Mutating a minibinder against Cas2

The target is the CRISPR-associated endoribonuclease Cas2, from Bacteria candidate phyla.

Target sequence: MIIVSYDFHNDKTRRHFAKLMEQYGERVQYSVFLIKNSPRILRIMILEIDLKFKTKIKKTDSVYIFKLCNGCQEKVARYGSATHAEELVVYLN

Starting binder sequence: DDDDDDEELFRKNGLLIKVEIIFITKNGTITIPTTFPFKKKNPSLDEVVEQLKKVAKASLKKYRASQ

All structures, and all verdicts on whether a mutation helps binding, are computed rather than measured.

Trial 1. In the E7D variant, the predicted interaction with the target is preserved. Position 7 lies in the binder's first helix, and neither glutamate nor the shorter aspartate makes a lasting contact with Cas2. The starting design remains the baseline, the best design so far, on which each new mutation is made.

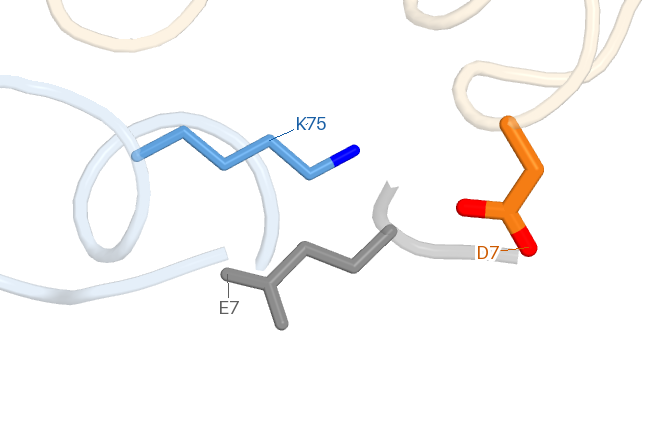
E7D is shown with target K75, with the old side chain in gray, the new one in orange and the target in blue. Here and below, any dashes link polar atoms that lie close in one sampled model; some don't hold up in repeat predictions, and the text doesn't count them.

Trial 2. The variant carrying I24Y and K57F seems, by prediction, to bind less strongly than the baseline. I24, in the binder's first strand, rests against target I49, V63 and I65. Tyrosine keeps the backbone hydrogen bond to V63 but exchanges target I65 for I57, and its polar-tipped ring may suit this aliphatic patch poorly. Binder position 57, in the second helix, only grazes target Y64 with either side chain, though it could share the blame.

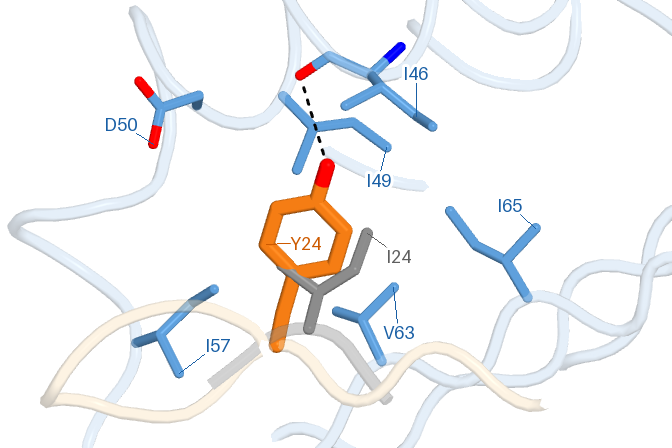
I24Y is shown with target I46, I49, D50, I57, V63 and I65.

Trial 3. As for L15F, the binder is expected to bind about as well as before. This first-strand leucine has no stable partner on the target, and the larger phenylalanine merely brushes target L92, probably burying too little surface to matter. The baseline keeps leucine.

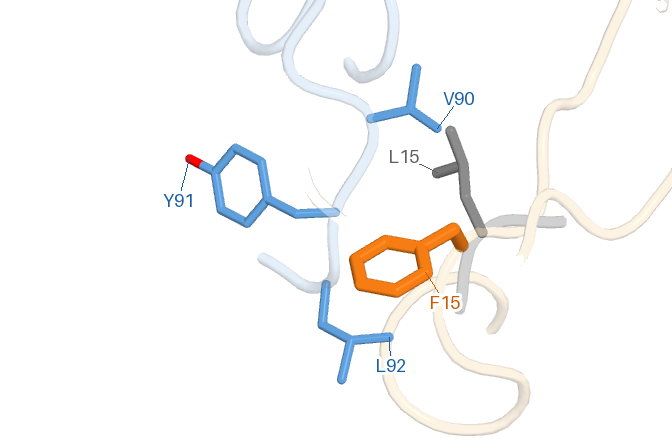
L15F is shown with target V90, Y91 and L92.

Trial 4. The I22L variant looks, in the model, like a worse binder than the baseline. Both isomers form a backbone hydrogen bond from the first strand to target I65, but only isoleucine also packs against that residue. Branching at the beta carbon generally suits strands, and here it may also place the side chain where it can meet its partner.

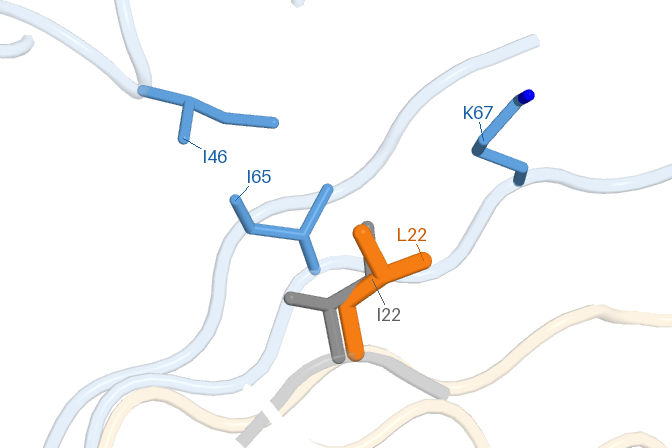
I22L is shown with target I46, I65 and K67.

Trial 5. In the A56Y variant, the computed interaction is weakened. A56, in the second helix, sits against target Y64 and F66. Tyrosine retains both contacts and adds a hydrogen bond to the backbone of target V63, but the binder moves. Binder E20, I22 and I24 gain packing against target K67, L42 and I46 respectively, while F23 leaves target Y64 and I24 loses both its packing and its backbone bond with target V63. The large ring apparently finds room at the expense of the strand pairing.

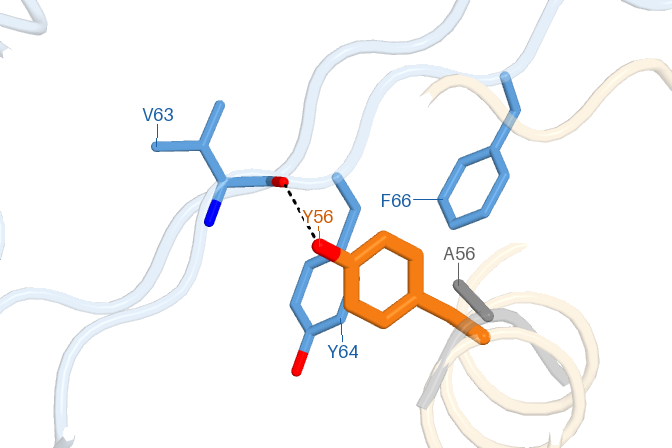
A56Y is shown with target V63, Y64 and F66.

Trial 6. It seems from the prediction that the F23S variant binds more strongly than the baseline. Serine lies against target Y64, as phenylalanine does, while the binder repositions and its V19 loses contact with target K67. No new contact explains the gain; perhaps a small side chain lets the first strand settle more comfortably beside the tyrosine ring. F23S enters the baseline.

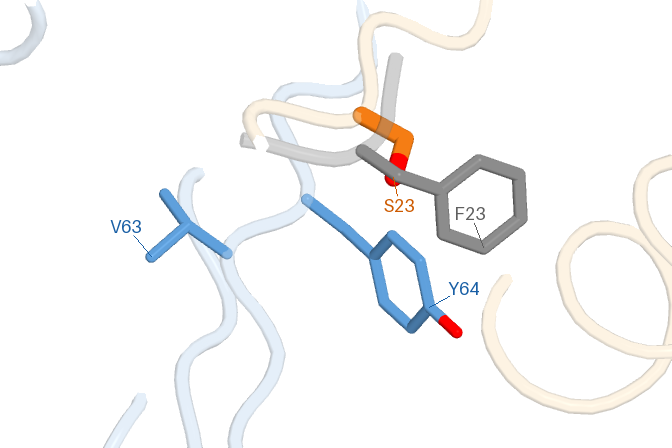
F23S is shown with target V63 and Y64.

Trial 7. With I24L and D46S, the binder ends up with about the same predicted binding as before. Despite a shift in pose, leucine preserves the packing against target I49 and V63 and the backbone bond to V63. In the second helix, serine takes over aspartate's hydrogen bond to target Q29. Each replacement appears able to do its predecessor's job, but neither is adopted.

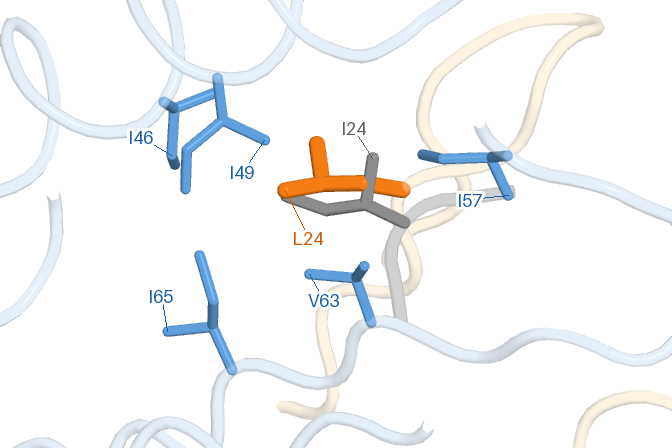
I24L is shown with target I46, I49, I57, V63 and I65.

Trial 8. The variant with T35Y and A56M looks like a far worse binder than the baseline in the model. Tyrosine brings the previously unengaged position 35, in the second strand, against target V76, and methionine keeps alanine's contacts with target Y64 and F66. The pose changes and binder I17 reaches target Q73, so lost contacts do not explain the drop. Crowding at position 56 would agree with trial 5, although T35Y may contribute.

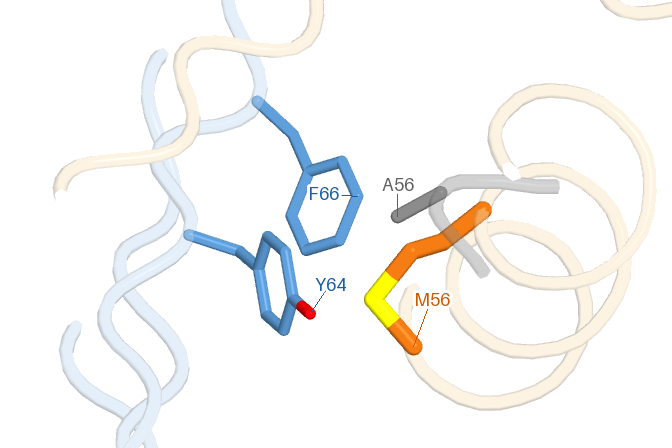
A56M is shown with target Y64 and F66.

Trial 9. In the variant combining D6S and L60W, the modelled interaction is weakened. Position 6, in the first helix, has no lasting contact either way. L60, in the second helix, leans on target Y64, and tryptophan loses that contact, possibly because its broad indole cannot fit the same space. The shifted binder gains packing from L15, K18 and V48 to target K75, C69 and V76 respectively, apparently without making up the loss.

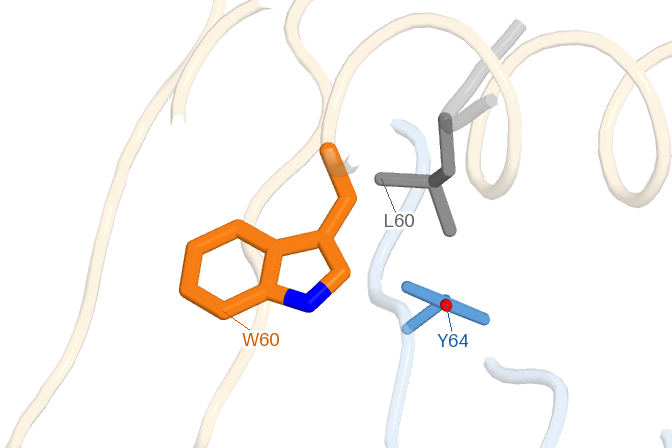
L60W is shown with target Y64.

Trial 10. The variant with P37L and V49I is predicted to bind more strongly than the baseline. In the second helix, binder V49 touches target I3 and V32; isoleucine, one carbon larger, keeps both and also reaches target Q29 as the pose adjusts. In the second strand, leucine skims target L88, V89 and V90, whereas proline has no stable contact. Fuller packing could be responsible, as could restoring the backbone NH that proline lacks. Both mutations are carried forward.

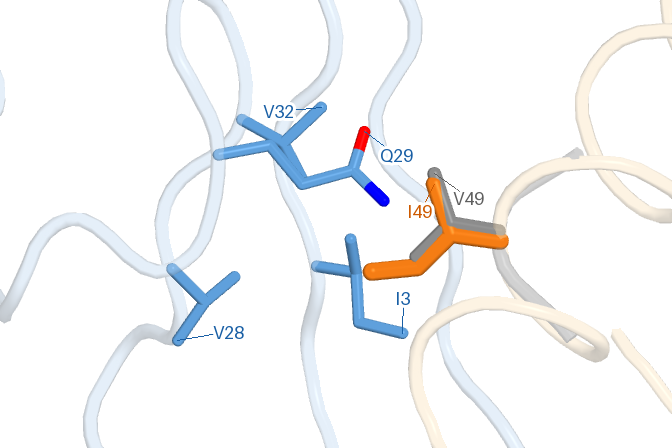
V49I is shown with target I3, V28, Q29 and V32.

Trial 11. As for K18M with K53T, the binder ends up binding worse in the calculation. First-strand position 18 keeps its backbone bond to target C69, but its packing moves from C69 to target C72 and the pose shifts. In the second helix, K53 lightly touches target S5, Q29, V32 and F66, while threonine reaches only S5 and F66. Threonine's shorter reach and lower helix propensity may both matter, but the two mutations are not tested apart.

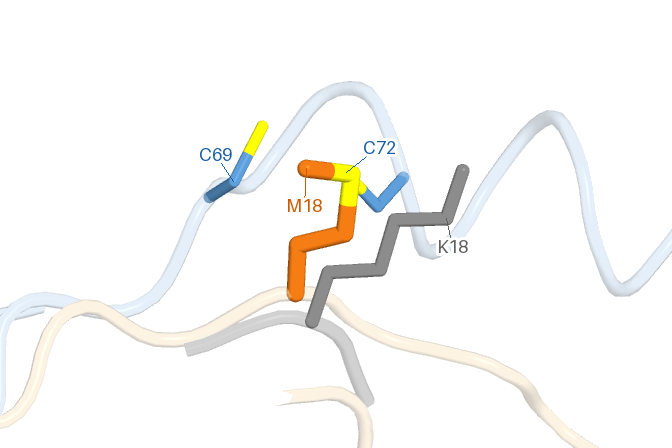
K18M is shown with target C69 and C72.

Trial 12. The S23F variant looks like a worse binder than the baseline, according to the prediction. Both residues again meet target Y64, and the pose again moves. This reversal of trial 6 confirms the preference for serine over phenylalanine in a binder that now carries L37 and I49. An aromatic residue on the target does not necessarily call for an aromatic partner.

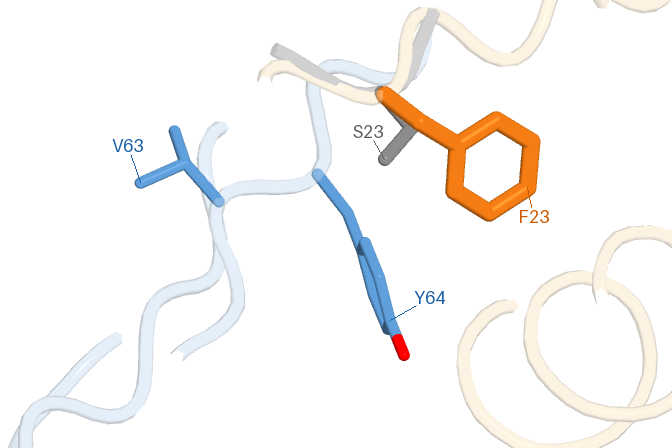
S23F is shown with target V63 and Y64.

Trial 13. In the E47D variant, the computed interaction is preserved. The pose shifts, but neither acid holds a contact with the target from this second-helix position, so shortening the side chain presumably costs little. The baseline retains glutamate.

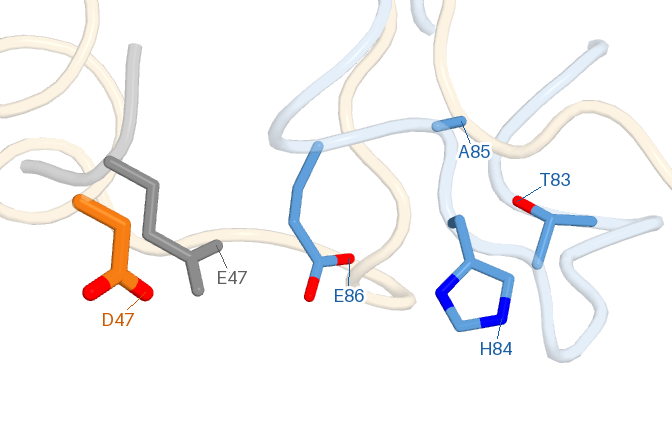
E47D is shown with target T83, H84, A85 and E86.

Trial 14. It seems from the model that the variant with I24Y, N42R and V55L binds less strongly than the baseline. Y24 keeps its contacts with target I49 and V63 and adds I57 and I65, but both it and binder I22 lose target I46. Loop position 42 trades a glancing contact with target Y79 for equally faint ones with E74, K75 and A77. In the second helix, leucine gives up valine's packing against target Y91. Tyrosine at 24 has now appeared in two weaker variants, though never alone.

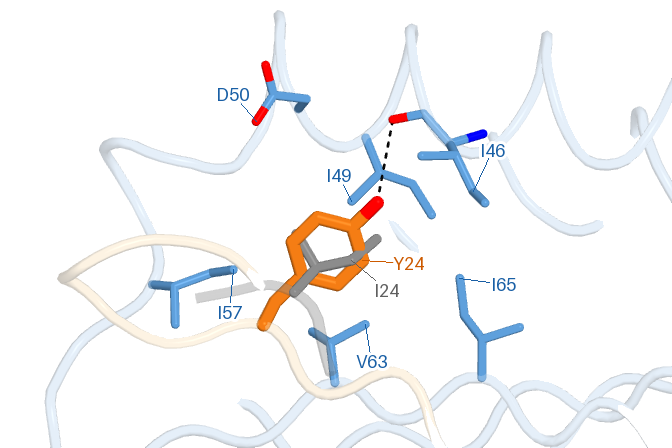
I24Y is shown with target I46, I49, D50, I57, V63 and I65.

Trial 15. As for I21A, the binder is predicted to bind far worse. This first-strand position contacts target F66 before and after, and binder S44 even gains a contact with target G80. Alanine, however, has three fewer carbons to lay against the ring. The likely cost is a hollow in the hydrophobic interface, or poorer support for the binder's own fold.

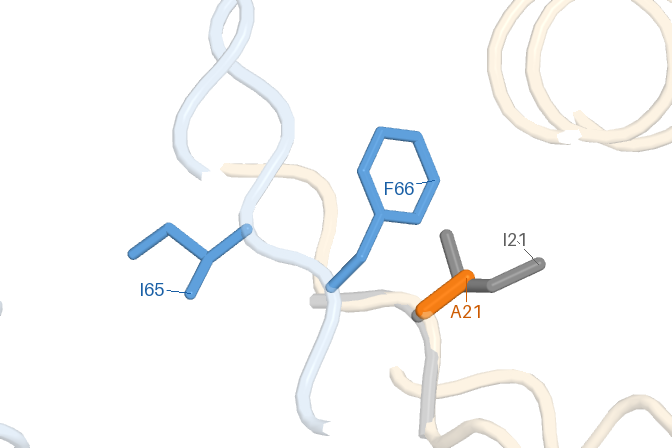
I21A is shown with target I65 and F66.

Trial 16. The variant with K18H, F38M and Q51V looks, by computation, like a better binder than the baseline. Histidine preserves lysine's backbone bond and packing with target C69. In the second strand, methionine grazes target L88 and V89, where phenylalanine grazes only L88, and in the second helix valine loses glutamine's contact with target V89. The benefit may be indirect: binder N42 now hydrogen-bonds to the backbone of target K75, and binder E47 packs against target A82 and hydrogen-bonds to T83. No single mutation can be credited, and all three join the baseline.

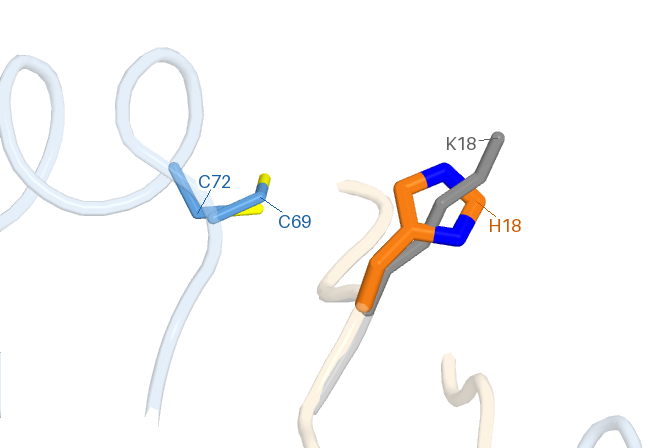
K18H is shown with target C69 and C72.

Trial 17. In the variant with I22W, L45T and V51Q, the predicted interaction is weakened. Tryptophan keeps isoleucine's contacts with target I46 and I65, and position 51 stays unengaged. L45, in the second helix, nestles against target V28 and V76 and forms a backbone bond with A77; the smaller, polar threonine loses all of this. As the binder moves, its I24 gains target I65, but L15 and N42 release target K75 and I17 releases target C72. Losing the leucine anchor is a plausible cause, though it is not isolated.

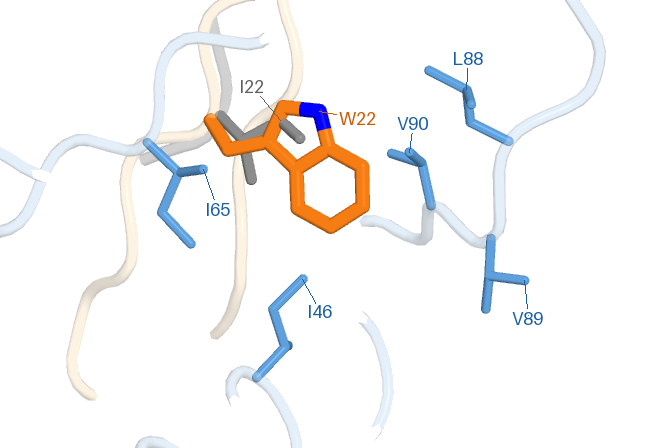
I22W is shown with target I46, I65, L88, V89 and V90.

Trial 18. The variant with K26Q and M38W seems, in the calculation, to bind less strongly than the baseline. Loop position 26 only skims target K54 and I57, with glutamine also brushing K58. Tryptophan turns a light touch on target L88 into real packing, but binder H18 stops packing against target C69, and binder N42 and P43 lose their hydrogen bonds to the backbone of target K75 and A77. Accommodating the indole may disturb the loop that follows it.

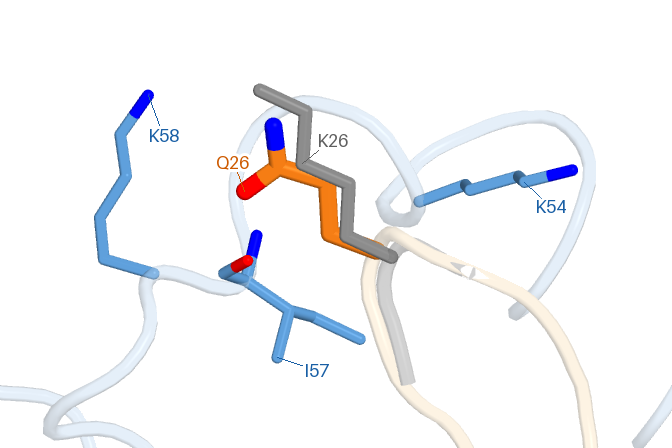
K26Q is shown with target K54, I57 and K58.

The best design is that of trial 16, which carries K18H, F23S, P37L, F38M, V49I and Q51V. It is predicted to bind far better than the starting design, and its interface is modelled with confidence.

Final binder sequence: DDDDDDEELFRKNGLLIHVEIISITKNGTITIPTTFLMKKKNPSLDEVIEVLKKVAKASLKKYRASQ

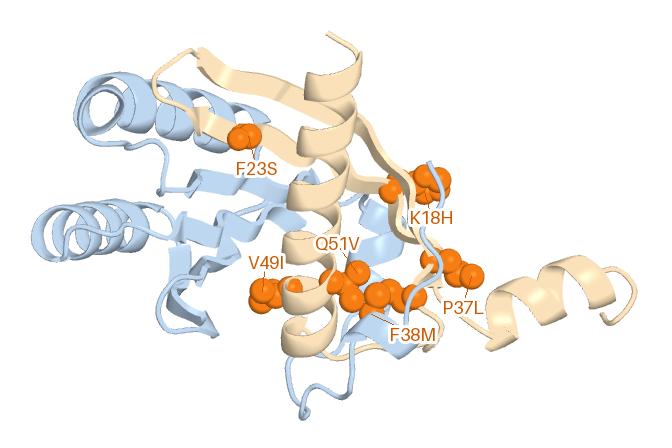
The final complex is shown with the target in pale blue, the binder in pale orange and the side chains that differ from the start as orange spheres.

The predictions favor a binder whose first strand pairs with Cas2, with backbone hydrogen bonds from positions 18, 20, 22 and 24 to target C69, K67, I65 and V63. Along this strand they prefer isoleucine to alanine at 21, against target F66; isoleucine to leucine at 22, against target I65; and serine to phenylalanine at 23, beside target Y64. Position 24 appears to suit an aliphatic side chain, either isoleucine or leucine.

In the second helix they favor hydrophobic residues of fitting size, most clearly a small alanine at 56 against target Y64 and F66. Combined mutations also point to leucine at 45 against target V28 and V76, isoleucine at 49 against target I3, Q29 and V32, and leucine at 60 against target Y64. Hydrogen bonds from binder N42, P43, D46 and E47 to target K75, A77, Q29 and T83 complete the site. The changes to avoid are trimming position 21 and adding bulk at 23 or 56, and, less certainly, placing large aromatics at 24, 38 or 60 or a small polar residue at 45.